# Side-chain swaps in a minibinder against a Bacillales DUF1033 domain-containing protein

Target, a DUF1033 domain-containing protein from Bacillales: MYMYKIIYMKADYEPWWQFDGWEEYIVSTKQFDTEQQFQMALNHLLAQFRNKYEFEAHKNERFYAFWSEDECEFCEACDDDAQIYHGIIVLTPEAITR

Starting binder: QSSLYFRSLEELRFLAQQAASRKLRFVIMKYYRMADKQGIRISVEAIRADVERTLSPEDREDFERVLALLQ

Predicted complex (target, then binder):
């Protein structure tokens, strides 16, 4: 029952797909005790990623994806280059949290 | 005269999640991103044609299988 988490993952798909096995692409997970600590950390991380990557998209305010066109890796299963995405997943408690 | 289009991005996401083929999944994801970015609907025939042109017979069967799941 952790209240706030920020998950960073790196995969050849955006985090909102959540294909089976997506957890193997997690690079780091951070937890926060308060909404304030969480919001400060998220704002800082988003600012850093916006500085670093060319493109951004998000869905449901829970999933963010950042990428640059030149960051690709060959995908043997696809027989083609696959775009690499830096994904952020936000986990927060429900409004009626308890 | 009728034209079969996917009703939403969620149908495309469902197909990608159900696909057994990694190549088919990749093709569906391409159309999802196009639809999402451009605010357009994707015709079933556009994907079918791309699949028939670029993927194996097994991948084409996989596409028809997952399409049937939408019904």

All structures and binding effects described here were predicted by computation, not measured.

## Round 1: D36→W

The starting binder served as the first reference. Its D36, on helix 2, formed a salt bridge with target K59. In mutant D36→W, predicted binding was diminished. Tryptophan packed against target W16 and A57, but the bridge was gone and binder Y32 lost touch with K59. The added nonpolar surface apparently could not replace the charge pair.

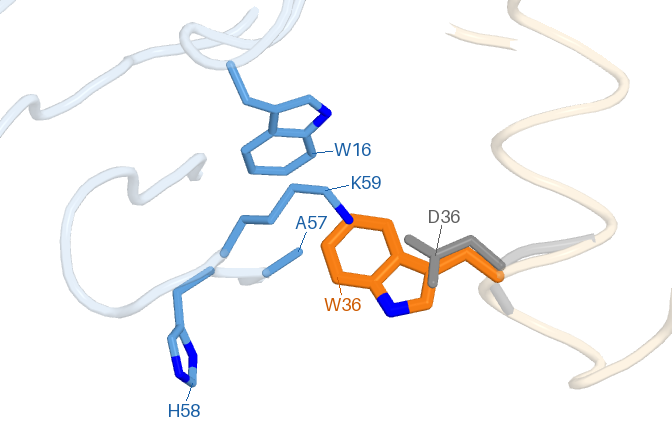
D36→W near target W16, A57, H58 and K59, with the old side chain gray, the new one orange and target residues blue. Each close-up shows one of several predicted models, with close polar atoms joined by dashes; the discussion ignores those that don't recur across predictions.

## Round 2: R25→E

Binder R25, also on helix 2, lay against target F19. Modeling suggested that, upon R25→E, the binder lost much of its affinity. No reliable binding arrangement emerged. Arginine can lay its flat, positive end on an aromatic ring, whereas a carboxylate probably suited neither the ring nor this acidic target.

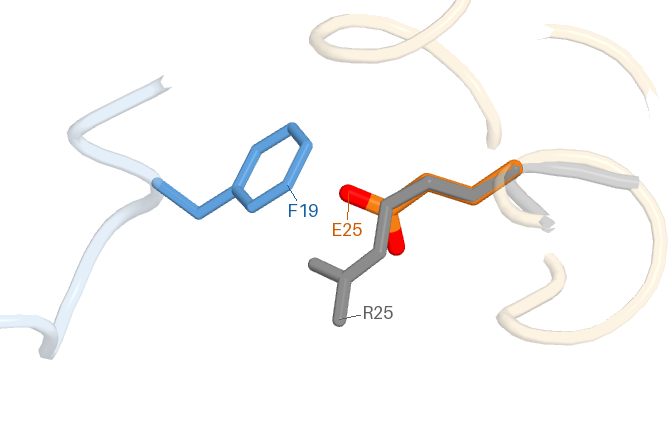
R25→E beside target F19, with the variant superimposed on the reference pose.

## Round 3: R22→K/M29→S

On helix 2, R22 paired with target D12 and touched A77, while M29 nestled against target Y13, W17 and F19. The double swap was expected to lower affinity. Lysine kept both contacts and added target C75 and C78, and binder F26 and K30 reached target D80. Serine, however, touched only W17. Lost aromatic packing was a plausible cause, although neither swap was tested alone.

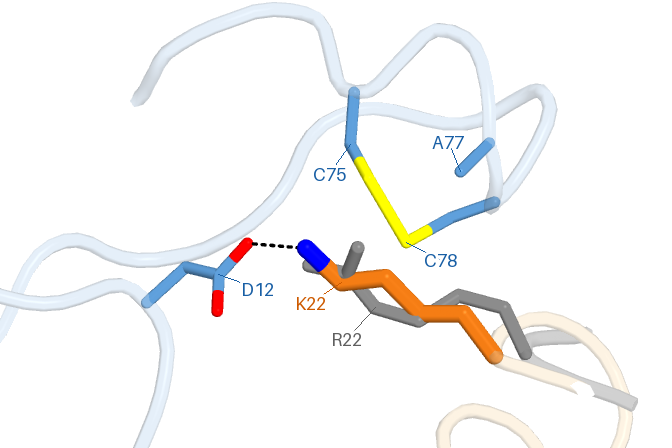
R22→K among target D12, C75, A77 and C78.

## Round 4: R25→A

This swap trimmed the arginine resting on target F19 to a methyl group. The R25→A variant probably bound less strongly, according to the model. Alanine made no lasting contact with the target. The penalty was smaller than with glutamate, suggesting that losing the ring contact had one cost and introducing negative charge another.

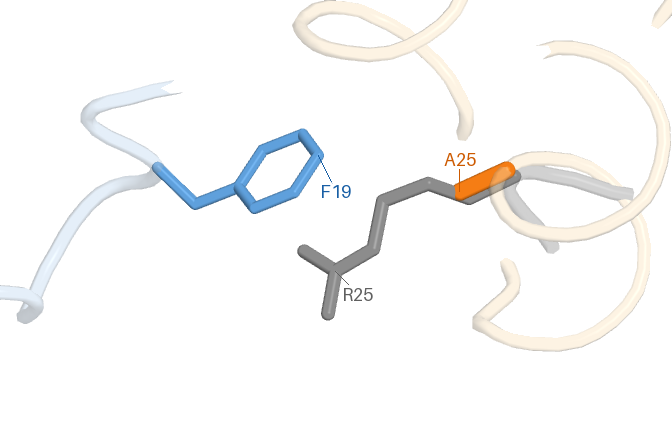
R25→A beside target F19.

## Round 5: D36→R

Here the binder's partner for target K59 had its charge reversed. If D36→R was introduced, binding was predicted to weaken. Arginine touched target W16 and hydrogen-bonded to the H58 backbone. Target K59 paired with binder E10 instead, but lost Y32 and sat near the like-charged binder R13. As with tryptophan, new contacts did not seem to make up for the original bridge.

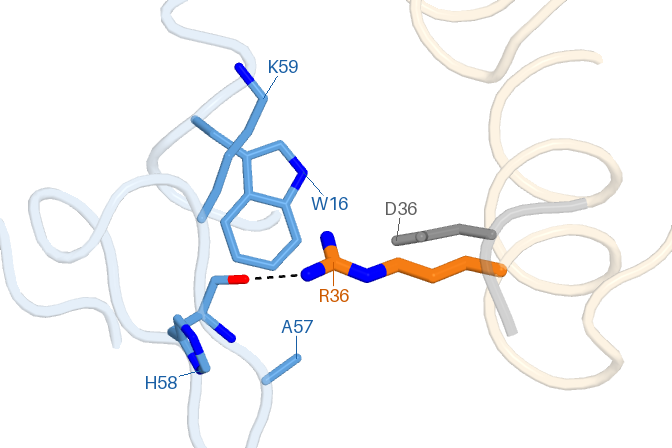
D36→R near target W16, A57, H58 and K59.

## Round 6: R33→N

Binder R33, on helix 2, formed a salt bridge with target E14 and both packed against and hydrogen-bonded to target Y85. With R33→N, computed affinity fell sharply. Asparagine managed only a hydrogen bond to E14, and fresh contacts from binder R22 and F26 did not compensate. A short, neutral side chain presumably could not serve both partners.

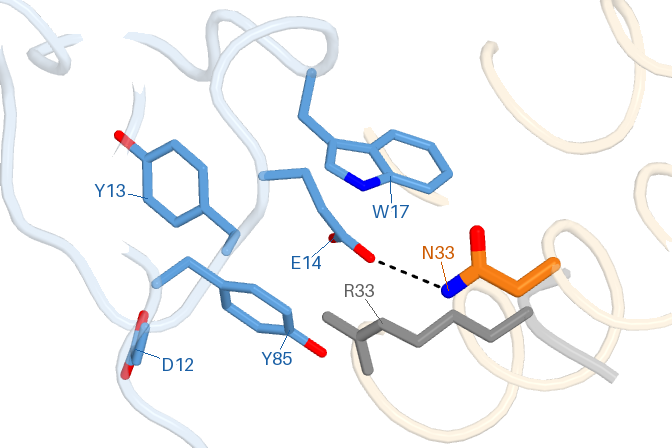
R33→N near target D12, Y13, E14, W17 and Y85.

## Round 7: Y32→I

The ring of binder Y32, on helix 2, touched target W17 and K59. Mutant Y32→I showed diminished binding in the model. Isoleucine retained W17 but not K59. On helix 1, R13 and Q17 switched backbone partners, and A16 lost target W17. Tyrosine's reach may have helped hold both helices in place.

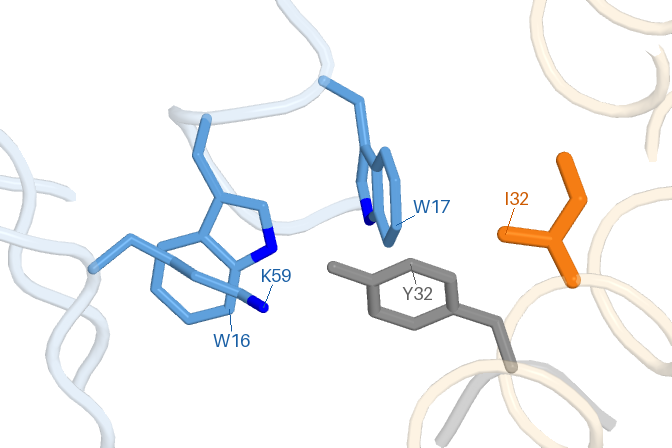
Y32→I near target W16, W17 and K59.

## Round 8: R22→E

This swap reversed the charge of binder R22, which bridged to target D12 and touched A77. Modeling suggested that the binder lost affinity. Glutamate still touched A77, but the bridge disappeared, as did binder K23's contact with target C78. An acid was likely unwelcome so near D12.

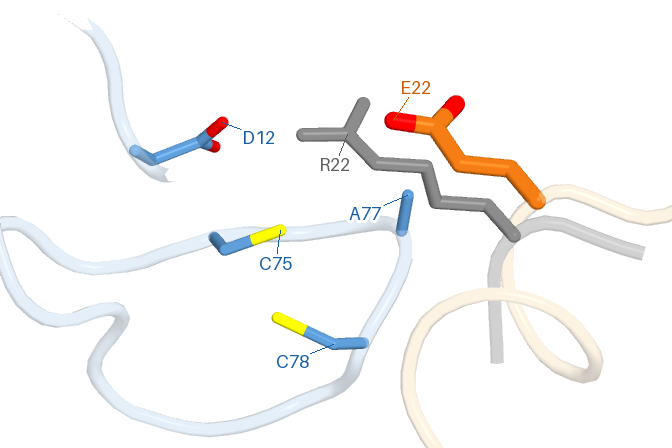
R22→E among target D12, C75, A77 and C78.

## Round 9: Y32→E

An acid replaced the binder ring that spanned target W17 and K59. Y32→E was expected to lower affinity greatly. Glutamate touched W17 but formed no bridge to K59. Binder R13 lost its hydrogen bond to target W16 and came close to K59's positive charge. Since isoleucine had cost less, this site seemed to need nonpolar surface more than a charge.

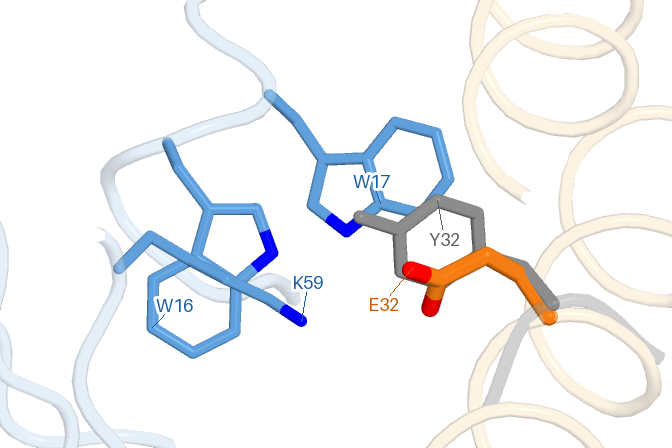
Y32→E near target W16, W17 and K59.

## Round 10: R25→L/M29→I

Binder R25 and M29 both leaned on target F19, with M29 also reaching Y13 and W17. The R25→L/M29→I variant was predicted to bind far less strongly. Both new residues touched F19, and isoleucine kept W17, so only the Y13 contact vanished. That hardly explained so large a drop. Lost charge or a poorer fit of branched side chains may have contributed.

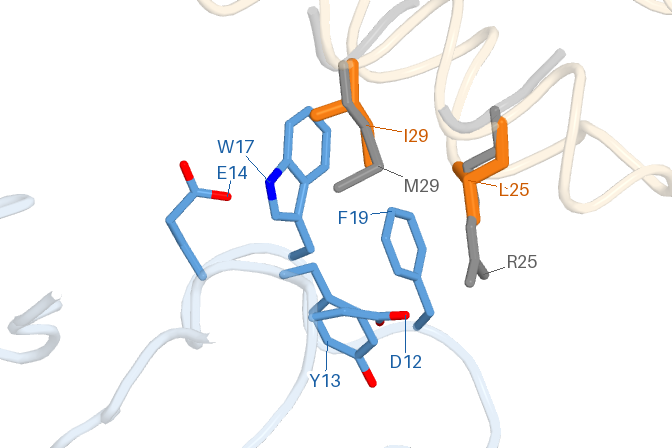
R25→L/M29→I near target D12, Y13, E14, W17 and F19.

## Round 11: A16→L

The small A16, on helix 1, sat against target W17 and F19. If it became leucine, binding was expected to weaken. Leucine touched the same rings, but binder M29 lost target Y13, and both Y32 and D36 lost target K59. The extra bulk probably nudged helix 2 out of position.

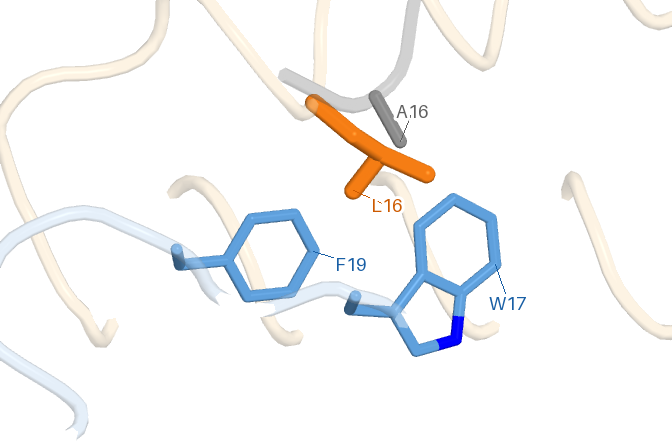
A16→L against target W17 and F19.

## Round 12: Q17→K

Binder Q17, on helix 1, hydrogen-bonded to the backbone of target W17 and packed against F19. With Q17→K, predicted affinity rose. Lysine kept F19 and bonded to the backbone of target Q18 instead. A long, positive donor plausibly suited the loop's carbonyls and the target's overall negative charge. This variant became the reference.

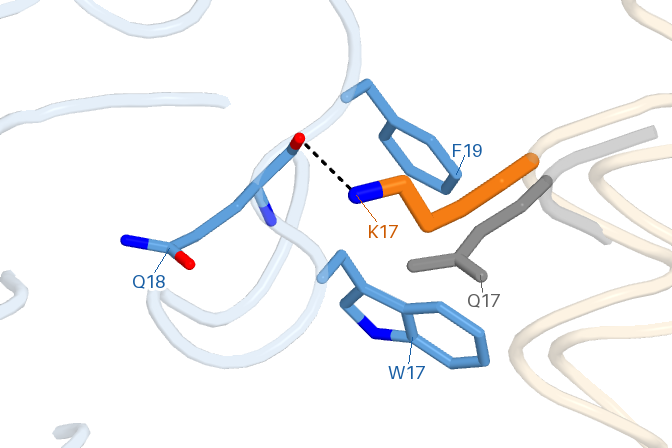
Q17→K beside target W17, Q18 and F19.

## Round 13: R33→Y

In the new reference, R33 bridged to target E14 and lay against Y85. In mutant R33→Y, modeled binding was greatly diminished. Tyrosine touched E14 and hydrogen-bonded to it and to target W17, but lost Y85. Binder K23, M29 and Y32 also shed contacts, although F26 gained one. As with asparagine, neutral hydrogen bonds seemed a poor substitute for arginine's charge and reach.

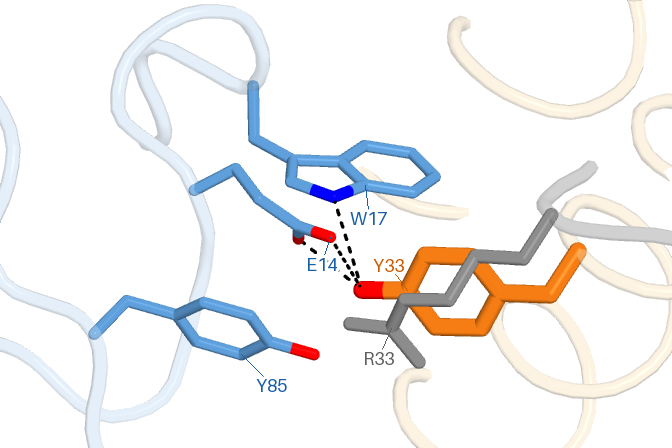
R33→Y near target E14, W17 and Y85.

## Round 14: R13→Q

Binder R13, on helix 1, hydrogen-bonded to the backbone of target W16 and rested on W17. Modeling suggested that, upon R13→Q, the binder retained about the same affinity. Glutamine reproduced both contacts, although binder K17 lost its bond to target Q18. Hydrogen bonding and packing thus appeared to matter more here than charge. The reference kept R13.

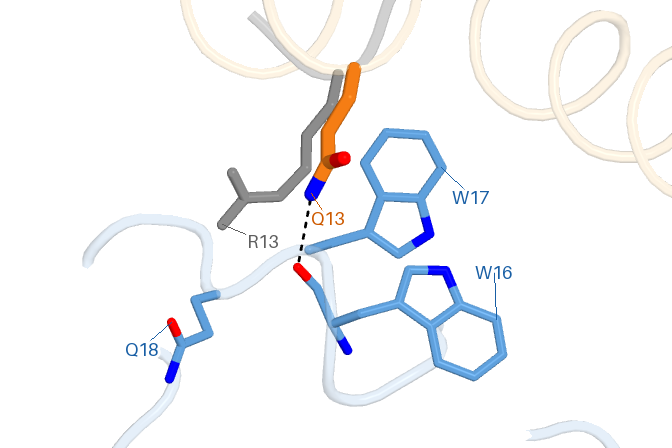
R13→Q near target W16, W17 and Q18.

## Round 15: R25→H/Y32→H

In the reference, R25 covered target F19, and Y32 touched target W16, W17 and K59. Placing histidine at both positions was expected to lower affinity steeply. The model could not place this binder with confidence. Histidine, shorter and mostly neutral, may have filled neither role, but the two effects could not be separated.

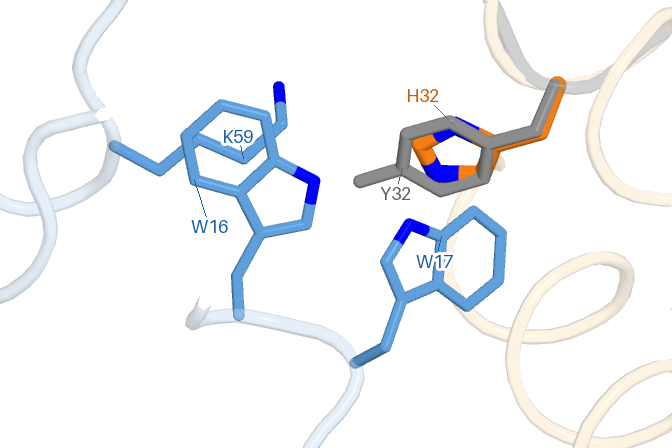
Y32→H near target W16, W17 and K59, with the variant superimposed on the reference pose.

## Round 16: K17→R/D50→K

Binder K17 bonded to the backbone of target Q18 and touched F19, while D50, on helix 3, had no persistent target contact. The K17→R/D50→K variant probably bound more strongly, according to the model. Arginine kept F19 and bonded to the backbones of both target W17 and Q18. K50 stayed clear of the target, while binder F26 packed against target D80 and K30 bridged to it. Arginine's extra donors and the more positive net charge could each have helped, and neither swap was isolated. Both were carried into the new reference.

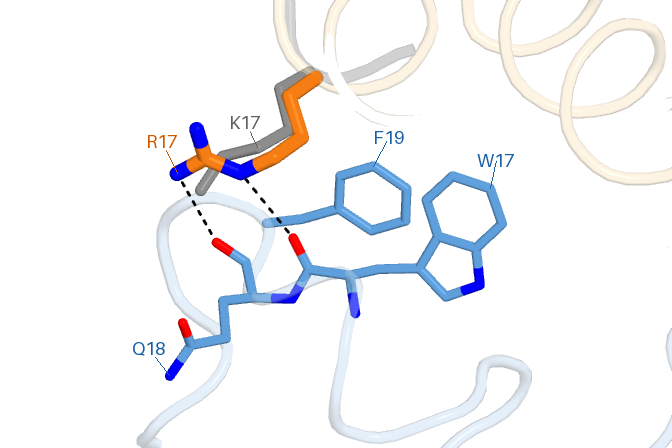
K17→R beside target W17, Q18 and F19.

## Round 17: R13→I/R33→N

Binder R13 engaged the backbone of target W16 and the W17 ring, while R33 held target E14 and Y85. If both swaps were introduced, binding was predicted to weaken greatly. Isoleucine kept W17 but could not donate the hydrogen bond, and asparagine again bonded only to E14. R33→N alone had been very costly in an earlier reference, so the share of R13→I remained uncertain.

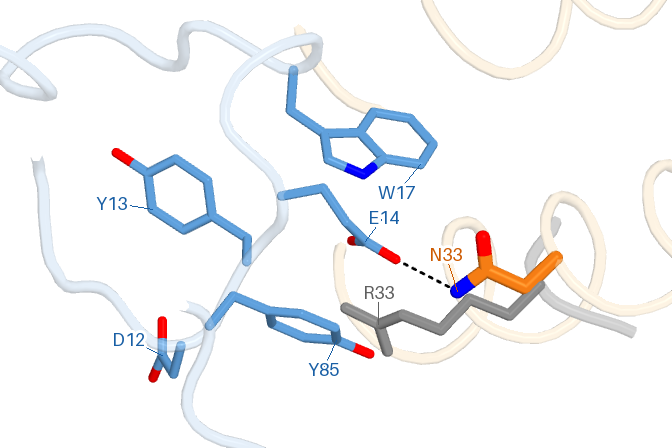
R33→N near target D12, Y13, E14, W17 and Y85.

## Round 18: T54→N

Binder T54, on helix 3, made no regular contact with the target. With T54→N, computed affinity fell sharply. The binder adopted a different pose, in which asparagine touched target W17 and hydrogen-bonded to K59. Those contacts did not explain why so modest a swap had moved the binder.

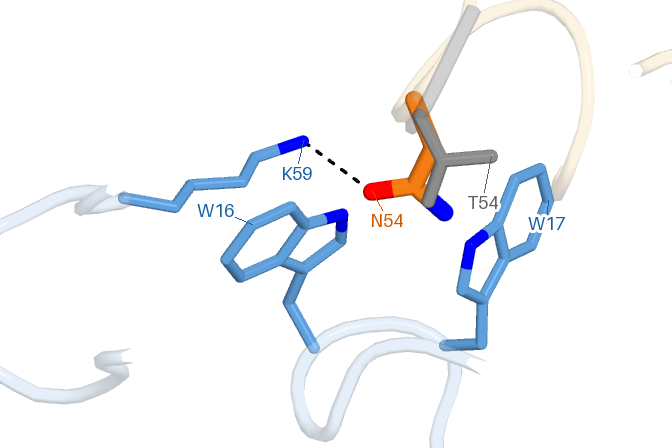
T54→N near target W16, W17 and K59, with the reference binder superimposed on the new pose.

## The resulting design

The best design was the round 16 reference, which differed from the start by Q17→R/D50→K. It had a confidently modeled interface and was predicted to bind far better than the starting binder.

Its sequence: QSSLYFRSLEELRFLARQAASRKLRFVIMKYYRMADKQGIRISVEAIRAKVERTLSPEDREDFERVLALLQ

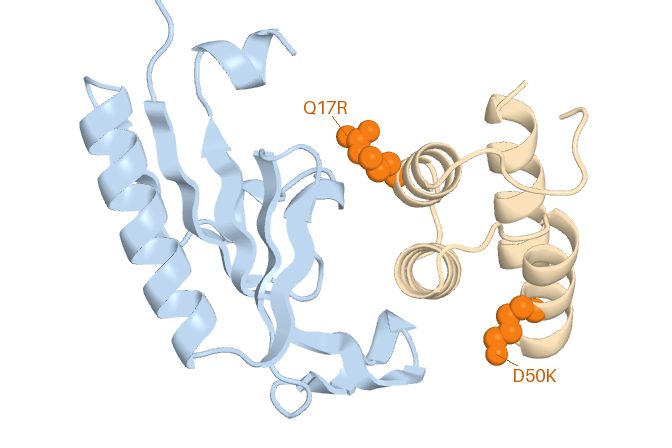
The whole final complex, with the target pale blue, the binder pale orange and side chains that differ from the start as orange spheres.

## What this target wants from a binder

The predictions favored close packing around target W17 and F19: a small alanine at binder position 16, arginine at 25 and tyrosine at 32. Methionine at 29 also reached target Y13, although it was only ever replaced alongside another swap. Along the backbone of the target's W16–Q18 stretch, they favored long hydrogen-bond donors: arginine or glutamine at 13, and lysine or, in the best design, arginine at 17.

Around that center, they favored matched charges, above all binder R33 with target E14 and Y85, and binder D36 with target K59. Arginine beat glutamate at 22, even though its bridge to target D12 was absent from the final model. Binder K23, F26 and K30 contacted the target's C78–A82 region but were never varied.

The predictions argued against acids at 22, 25 or 32, extra bulk at 16, neutral replacements at 33, trading the acid at 36 for a larger side chain, and asparagine at 54.